# A minibinder at the tryptophan-bearing loop of DndE

A tryptophan in a loop, preceded by a glutamate and flanked by helices, marks the site examined here on DndE, a DNA sulfur modification protein from Pseudomonas. The sequence shown may cover only one domain of the protein. Its designed partner is a helical minibinder of 69 residues.

Target sequence: MMIRTLHLSERAKEQLVRLKRLTGFRNWNVLCRWALCTSLSDPSPVSQQKIMTDSNVELSWAVLTGEWGEVYEQLLYERCELEGVEPSPDGMHELLIRHVHRGIGMLGAEIRGQGVSLMLRAAVGEPQ

Starting binder sequence: DKAKEFVKRIVKAFKSSSDANKDILKNLLKFMAFNPDKSSIFKAMSPKQRKRLAEVLGYTEEELEEVLK

Backbone model:
């Protein structure tokens, strides 16, 4: 099954620029993977409101997922079924877009609530 | 094929698990996000995290290591 290139909205691009500055990460792919995983960890269905992917930021599937491509694809497949979306290439691509964009917003909110150091400590050290 | 089984176990565990087990699964997804190489993720986990994750997903620790290679 083929997952298409991820394009971001201008709003998401601006949010990621802030996240790169605050976290010190240089690569979009880490932040987008983190955003995707953050949103997929939330059981709430993602909004069906249209997202205008109007920025110049795009990541190929390989750049986004690294060696985890089959796992991320299957996660999107299962998420489509959970949310009542057809688990076709189009459906999985739509959920990829929506979950990445929701996840970017969620990361921004977490930084405001608990700070970058606490979020990064959990990622690189033992969880409490 | 192995990826499909792995994900089905993750999804099943999220649906049926306690809040503490859900935290373990959330940490797994975070490790994946920060470790694009599959082989490095098992080493990034503490022995306690590896044992708990294997229990939550229904793997032996050896099976979990093989899935993450």
């Amino acid at each position: 099954m083929m997952i298409r290139t991820l394009h971001l909205s201008e709003r998401a691009k601006e949010q990621l620029v802030r996240l790169k500055r605050l976290t010190g990460f240089r690569n979009w792919n880490v932040l987008c993977r983190w955003a995707l995983c953050t949103s997929l960890s939330d059981p709430s269905p993602v909004s069906q409101q249209k997202i205008m992917t109007d920025s110049n930021v795009e990541l190929s599937w390989a750049v986004l997922t690294g060696e985890w491509g089959e796992v991320y694809e299957q996660l999107l497949y299962e998420r489509c079924e959970l949310e009542g979306v057809e688990p076709s290439p189009d459906g999985m691509h739509e959920l990829l877009i929506r979950h990445v964009h929701r996840g970017i917003g969620m990361l921004g909110a977490e930084i405001r609530g608990q700070g970058v150091s606490l979020m990064l400590r959990a990622a690189v050290g033992e969880p409490q | 094929d192995k990826a499909k089984e792995f994900v089905k176990r993750i999804v099943k565990a999220f649906k049926s698990s306690s809040d503490a087990n859900k935290d373990i699964l959330k940490n797994l997804l975070k490790f994946m996000a920060f470790n694009p190489d599959k082989s490095s993720i098992f080493k990034a986990m503490s022995p306690k995290q590896r044992k708990r994750l294997a229990e939550v997903l229904g793997y032996t620790e050896e099976e979990l290591e093989e899935v993450l290679k």

All structures and outcomes here are computed, and none has been checked by experiment. Each mutant is made from, and compared with, the best design so far, called the incumbent. Mutations always refer to the binder.

## The target loop and its neighbouring helices

The first mutant is D37N/K38F. Binder D37, in a loop, lies against the like-charged target E67, while binder K38, in helix 3, touches target E67 and W68 and shares a backbone hydrogen bond with E67. With D37N/K38F in place, the target is predicted to be engaged far worse than by the incumbent. No reliable bound structure emerges. Losing a positive charge beside the glutamate may outweigh any relief from removing the aspartate, but the mutations are not tested apart.

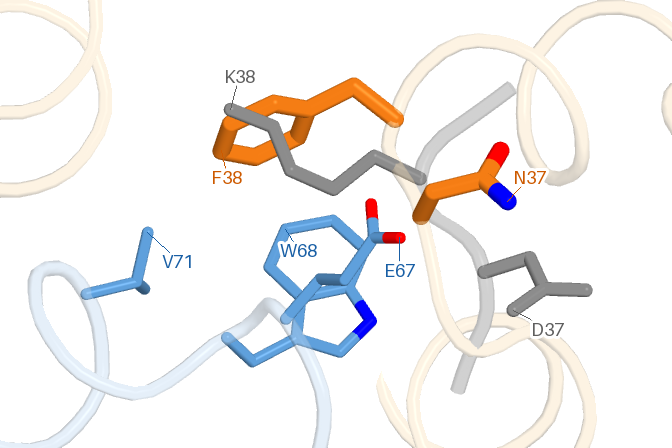
D37N/K38F is shown with target E67, W68 and V71, with old side chains in gray, new ones in orange and target residues in blue. Dashes in these pictures mark polar contacts in a single prediction; the text goes by what most predictions agree on, which may be fewer bonds.

L29H/F34I alters helix 2, where binder L29 touches target C37 and binder F34 rests among target F25, V30, W34 and A123. Predicted affinity is severely compromised, and the binder cannot be placed with confidence. Histidine brings polarity to a nonpolar contact, and isoleucine lacks the broad face of a ring; either could be responsible.

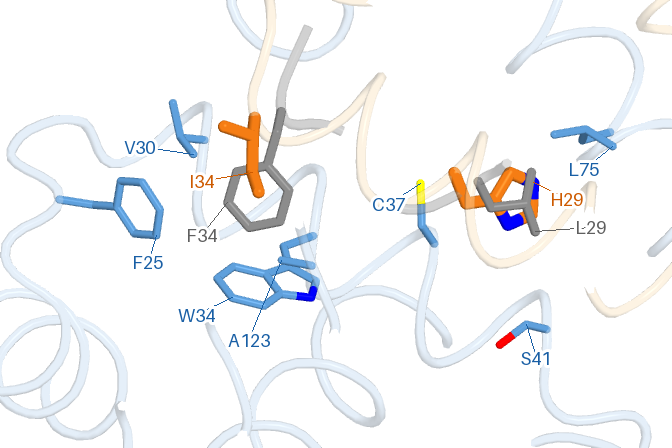
L29H/F34I is shown with target F25, V30, W34, C37, S41, L75 and A123.

L29F changes only the leucine that touches target C37. The computed verdict is stabilizing for binding, and this mutant becomes the incumbent. Binder F29 keeps C37 and also reaches target S41 and L75, although binder M32 loses target V71. The larger nonpolar side chain probably fills space between target helices that leucine leaves open.

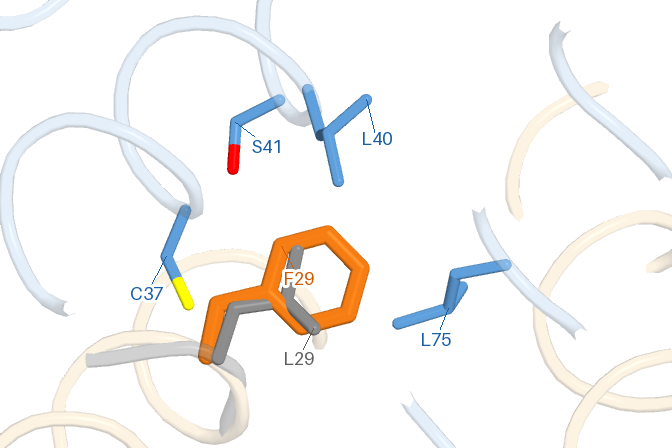
L29F is shown with target C37, L40, S41 and L75.

## Helices 1 and 2 around target S41

K4N/F14I modifies helix 1, where binder K4 lies against target Q74 and binder F14 grazes target S41. The target is predicted to be held far less well than by the incumbent. Neither new residue keeps a steady contact, and binder A3, F6 and D37 lose target E70, V71 and E67, respectively. The shorter side chains may loosen the seating of the whole helix, though their separate effects are unknown.

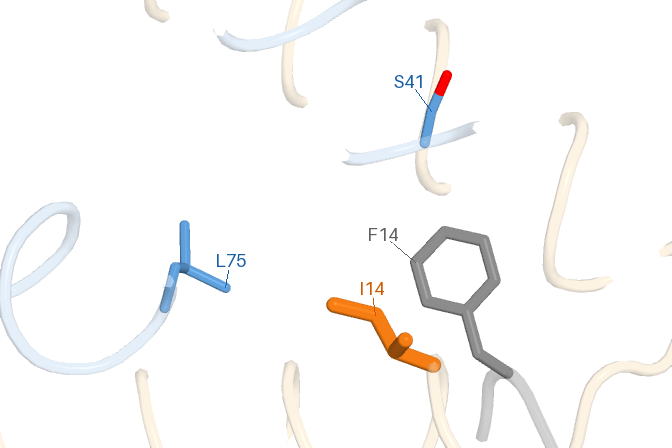
F14I is shown with target S41 and L75.

F6Y/F14M also lies in helix 1, replacing the ring on target V71 and the one that skims target S41. Modelled affinity falls. Binder Y6 keeps V71 and M14 settles against S41, but binder K26 loses S41 and binder F31 loses target G125. A closer contact at position 14 thus guarantees no gain, and the tyrosine hydroxyl may be poorly accommodated in nonpolar surroundings.

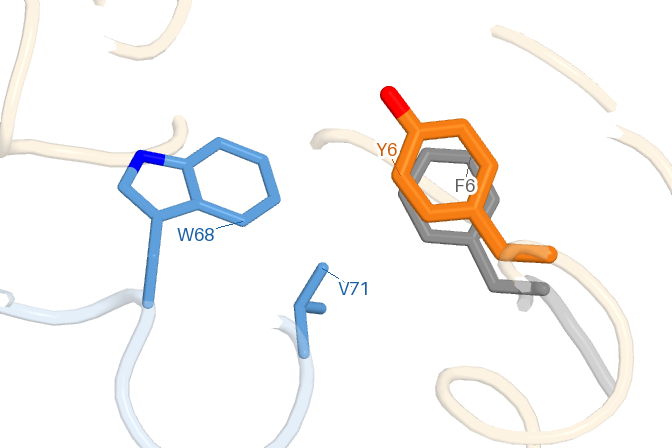
F6Y is shown with target W68 and V71.

F34Y/D37I changes the binder ring nestled among target F25, V30, W34 and A123, together with the aspartate beside target E67. This pair is predicted to destabilize binding strongly. No dependable complex is obtained. The hydroxyl may crowd the pocket, or the branched isoleucine may distort the binder loop.

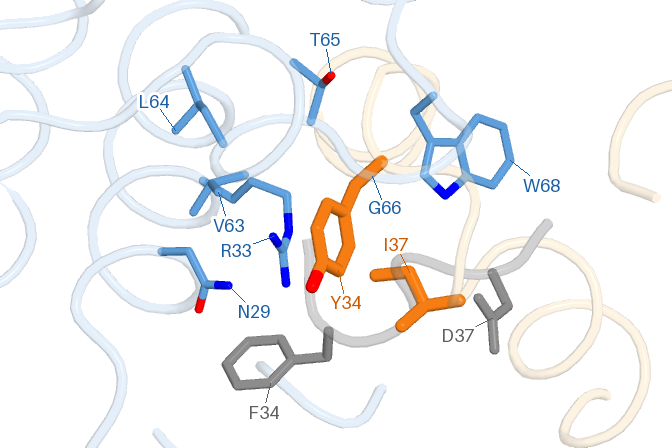
F34Y/D37I, laid onto the earlier design's pose, is shown with target N29, R33, V63, L64, T65, G66 and W68.

K26Q replaces a helix 2 lysine that rests on target S41. With it in place, predicted engagement is worse than the incumbent's. Binder Q26 only brushes S41. Lysine's reach or charge may be useful, but this small change in contact does not establish the cause.

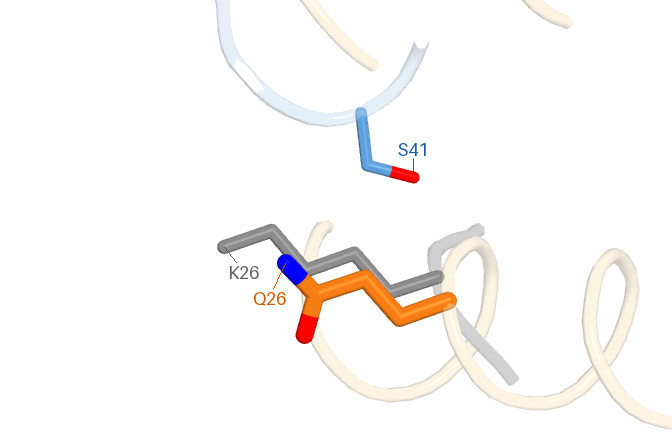
K26Q is shown with target S41.

F14Q/L68F combines a mutation at the helix 1 ring grazing target S41 with one at the helix 5 leucine on target W68. Predicted affinity improves, and both mutations pass into the new incumbent. Binder Q14 lightly touches target L40 and S41, and binder F68 stays on the tryptophan. An amide may suit the polar groups around S41, or a ring may fit W68 better. Binder K26 loses its S41 contact, which therefore appears dispensable in this background.

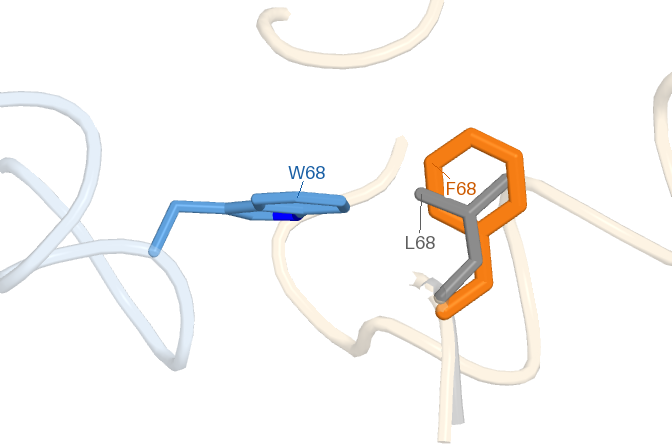
L68F is shown with target W68.

F29I replaces the helix 2 ring spanning target C37, S41 and L75. The calculation judges it strongly destabilizing for binding. Binder I29 retains only C37, as the original leucine did. Hydrophobicity alone seems insufficient here, and the reach of the ring probably matters.

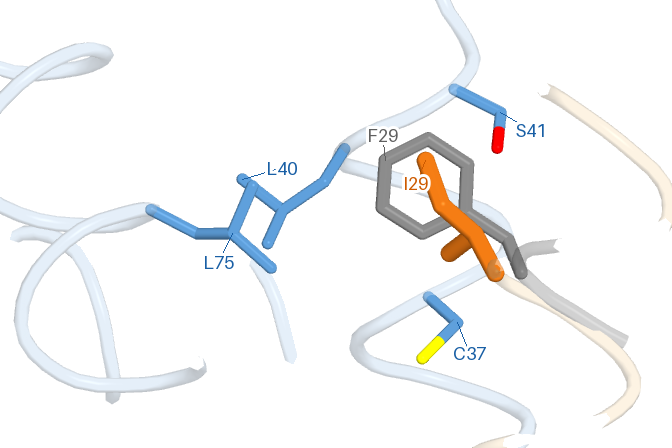
F29I is shown with target C37, L40, S41 and L75.

## Helix 1 along target V71 to L82

V7A/V11I changes residues one turn apart: binder V7 touches target V71, Q74, L75 and E78, and binder V11 touches E78. The mutant is predicted to engage the target better than the incumbent, and replaces it. Binder A7 keeps Q74 and L75, while I11 covers L75, E78 and R79. Elsewhere, binder F6 gains target W68, I10 gains L75 and F29 gains L40. Shrinking one side chain while enlarging the next may let the helix sit more snugly, although neither mutation can be credited alone.

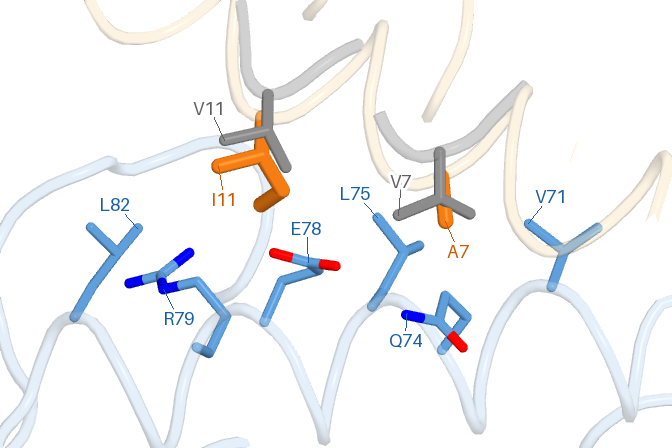
V7A/V11I is shown with target V71, Q74, L75, E78, R79 and L82.

F6M replaces the ring that now bridges target W68 and V71. Computed affinity is compromised. Binder M6 keeps W68 but loses V71, and a new contact between binder I11 and target L82 does not compensate. A flexible chain probably fills this corner less well than a flat, nonpolar ring.

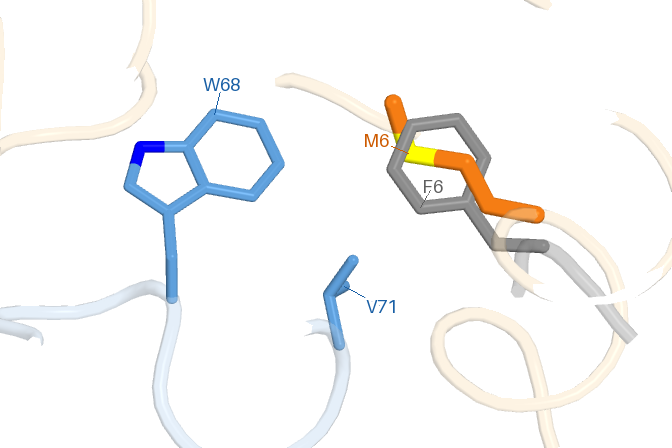
F6M is shown with target W68 and V71.

## The rim of the interface and the surroundings of target W68

D1S/F68L changes the binder's first residue, which has no steady target contact, and the helix 5 ring on target W68. The modelled verdict is neutral for binding, so the incumbent stays. Binder S1 remains free, and the restored leucine still touches W68. This suggests that Q14 contributes more than F68 to the earlier gain, though the comparison is indirect.

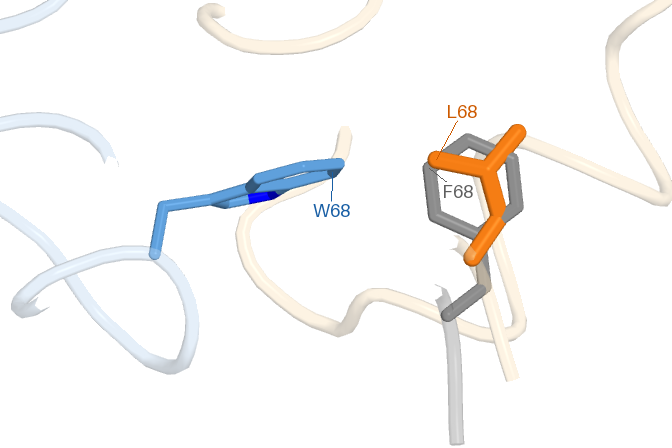
F68L is shown with target W68.

K4R/I41V alters the helix 1 lysine on target Q74 and the helix 3 isoleucine on target W68. With both in place, the target is predicted to be engaged about as well as by the incumbent, and neither is retained. Both contacts persist, as is plausible for substitutions that preserve charge at one position and branching at the other.

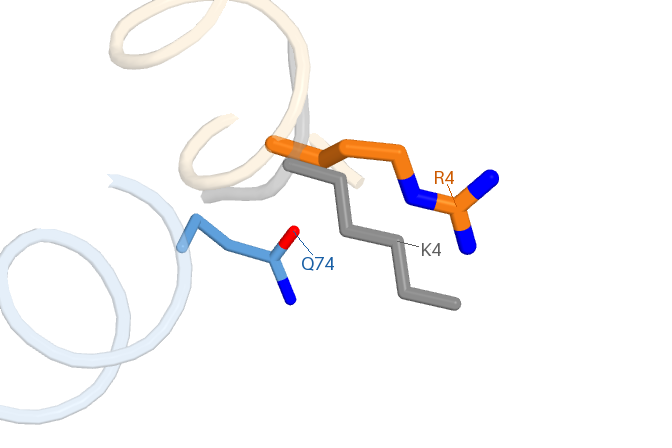
K4R is shown with target Q74.

K48S/E65K changes binder residues in helices 4 and 5, neither steadily touching the target. Predicted affinity is essentially unaltered, and the incumbent remains. The new side chains also stay clear of the target, which probably explains why the charge changes matter little.

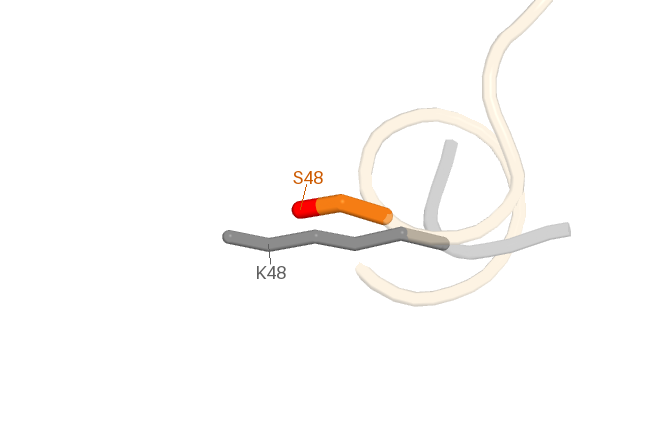
K48S is shown, with no target residue close enough to be drawn.

I41V/E65K pairs the mutation at the isoleucine on target W68 with that at the noncontacting helix 5 glutamate. The combination is computed to be neutral for binding and is not carried forward. Binder V41 still reaches W68, and K65 has no steady partner. This side of the tryptophan appears to tolerate the loss of a methyl group.

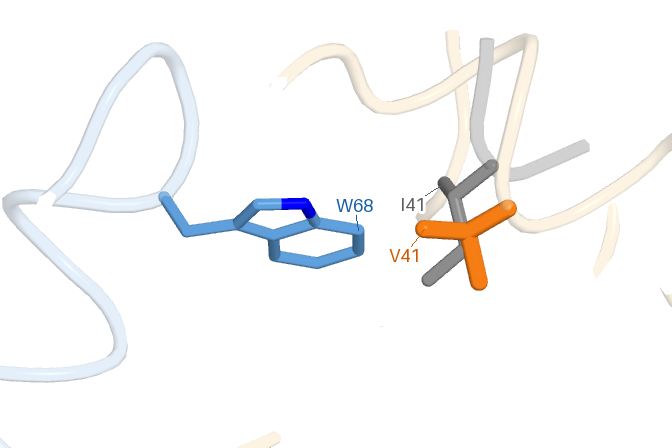
I41V is shown with target W68.

K4R alone replaces the lysine against target Q74. Predicted engagement is about equal to that of the incumbent, which is kept. Binder R4 holds the same contact, and binder I11 gains target L82 without evident benefit. Either long, positive side chain seems adequate.

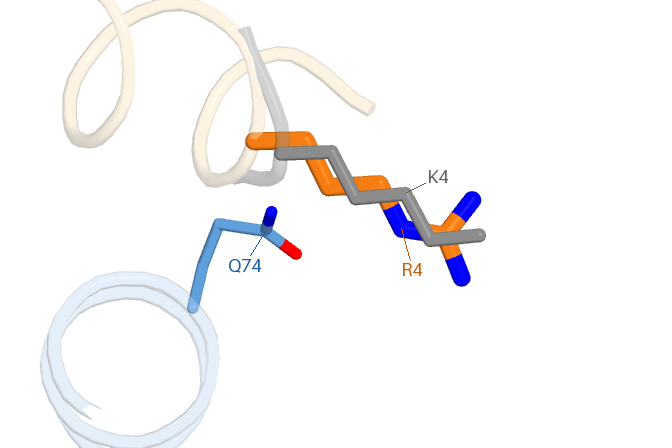
K4R is shown with target Q74.

F6Y/A33I changes the binder ring on target W68 and V71 and a helix 2 alanine that touches target W34 and C37 and shares a backbone hydrogen bond with target R33. Expected affinity drops sharply, and the incumbent stands. The binder has no convincing placement. Isoleucine probably cannot fit where the backbone approaches so closely, but F6Y also appears in an earlier weakened mutant and may share the responsibility.

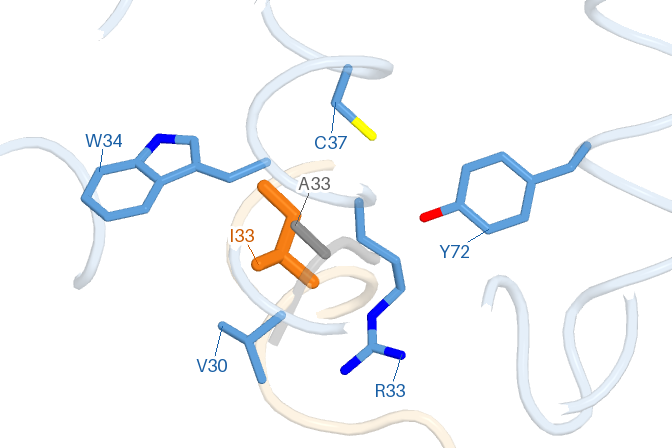
A33I is shown with target V30, R33, W34, C37 and Y72.

## The assembled interface

The best design overall is V7A/V11I/F14Q/L29F/L68F. It is predicted to bind far better than the starting design, with a confidently modelled interface.

Final binder sequence: DKAKEFAKRIIKAQKSSSDANKDILKNLFKFMAFNPDKSSIFKAMSPKQRKRLAEVLGYTEEELEEVFK

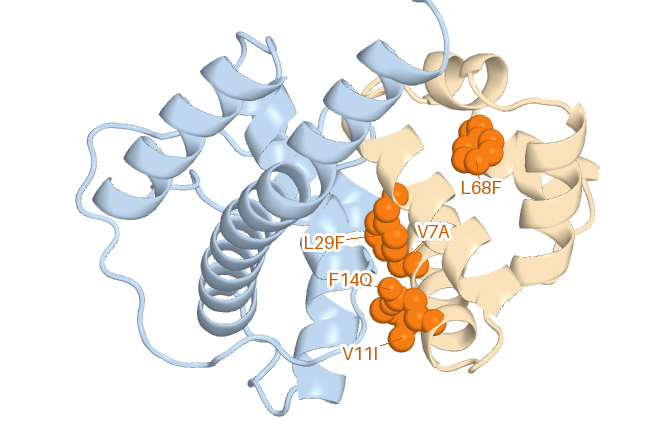
The whole final complex is shown with the target in pale blue, the binder in pale orange and side chains that differ from the start as orange spheres.

The predictions favor a nonpolar core anchored by rings. The clearest preferences are for phenylalanine at binder position 29, across target C37, L40, S41 and L75, and at position 6, between target W68 and V71. They also support keeping binder F34 among target F25, V30 and W34, with a small A33 beside it, though these are varied only in pairs.

Along helix 1, the favored pattern is a small residue at 7 and a larger aliphatic one at 11, both facing target L75. Glutamine suits position 14, where in the final model it hydrogen-bonds to the backbone of target L40 and S41. Position 4 accepts lysine or arginine, and lysine is preferred to glutamine at 26.

Target W68 is surrounded by binder F6, M32, K38, I41 and F68, with valine tolerated at 41 and leucine at 68. Binder N35, P36 and K38 secure the target loop through hydrogen bonds involving backbone atoms. Binder D37 and K38 are best retained, despite the like charges of D37 and target E67, since both mutants that replace the aspartate fare poorly alongside a second mutation.

The predictions argue against giving up the rings at 6 and 29 and, less conclusively, against hydroxyl groups at 6 or 34 and added bulk at 33. The changes tried away from the target, at binder positions 1, 48 and 65, offer no computed advantage.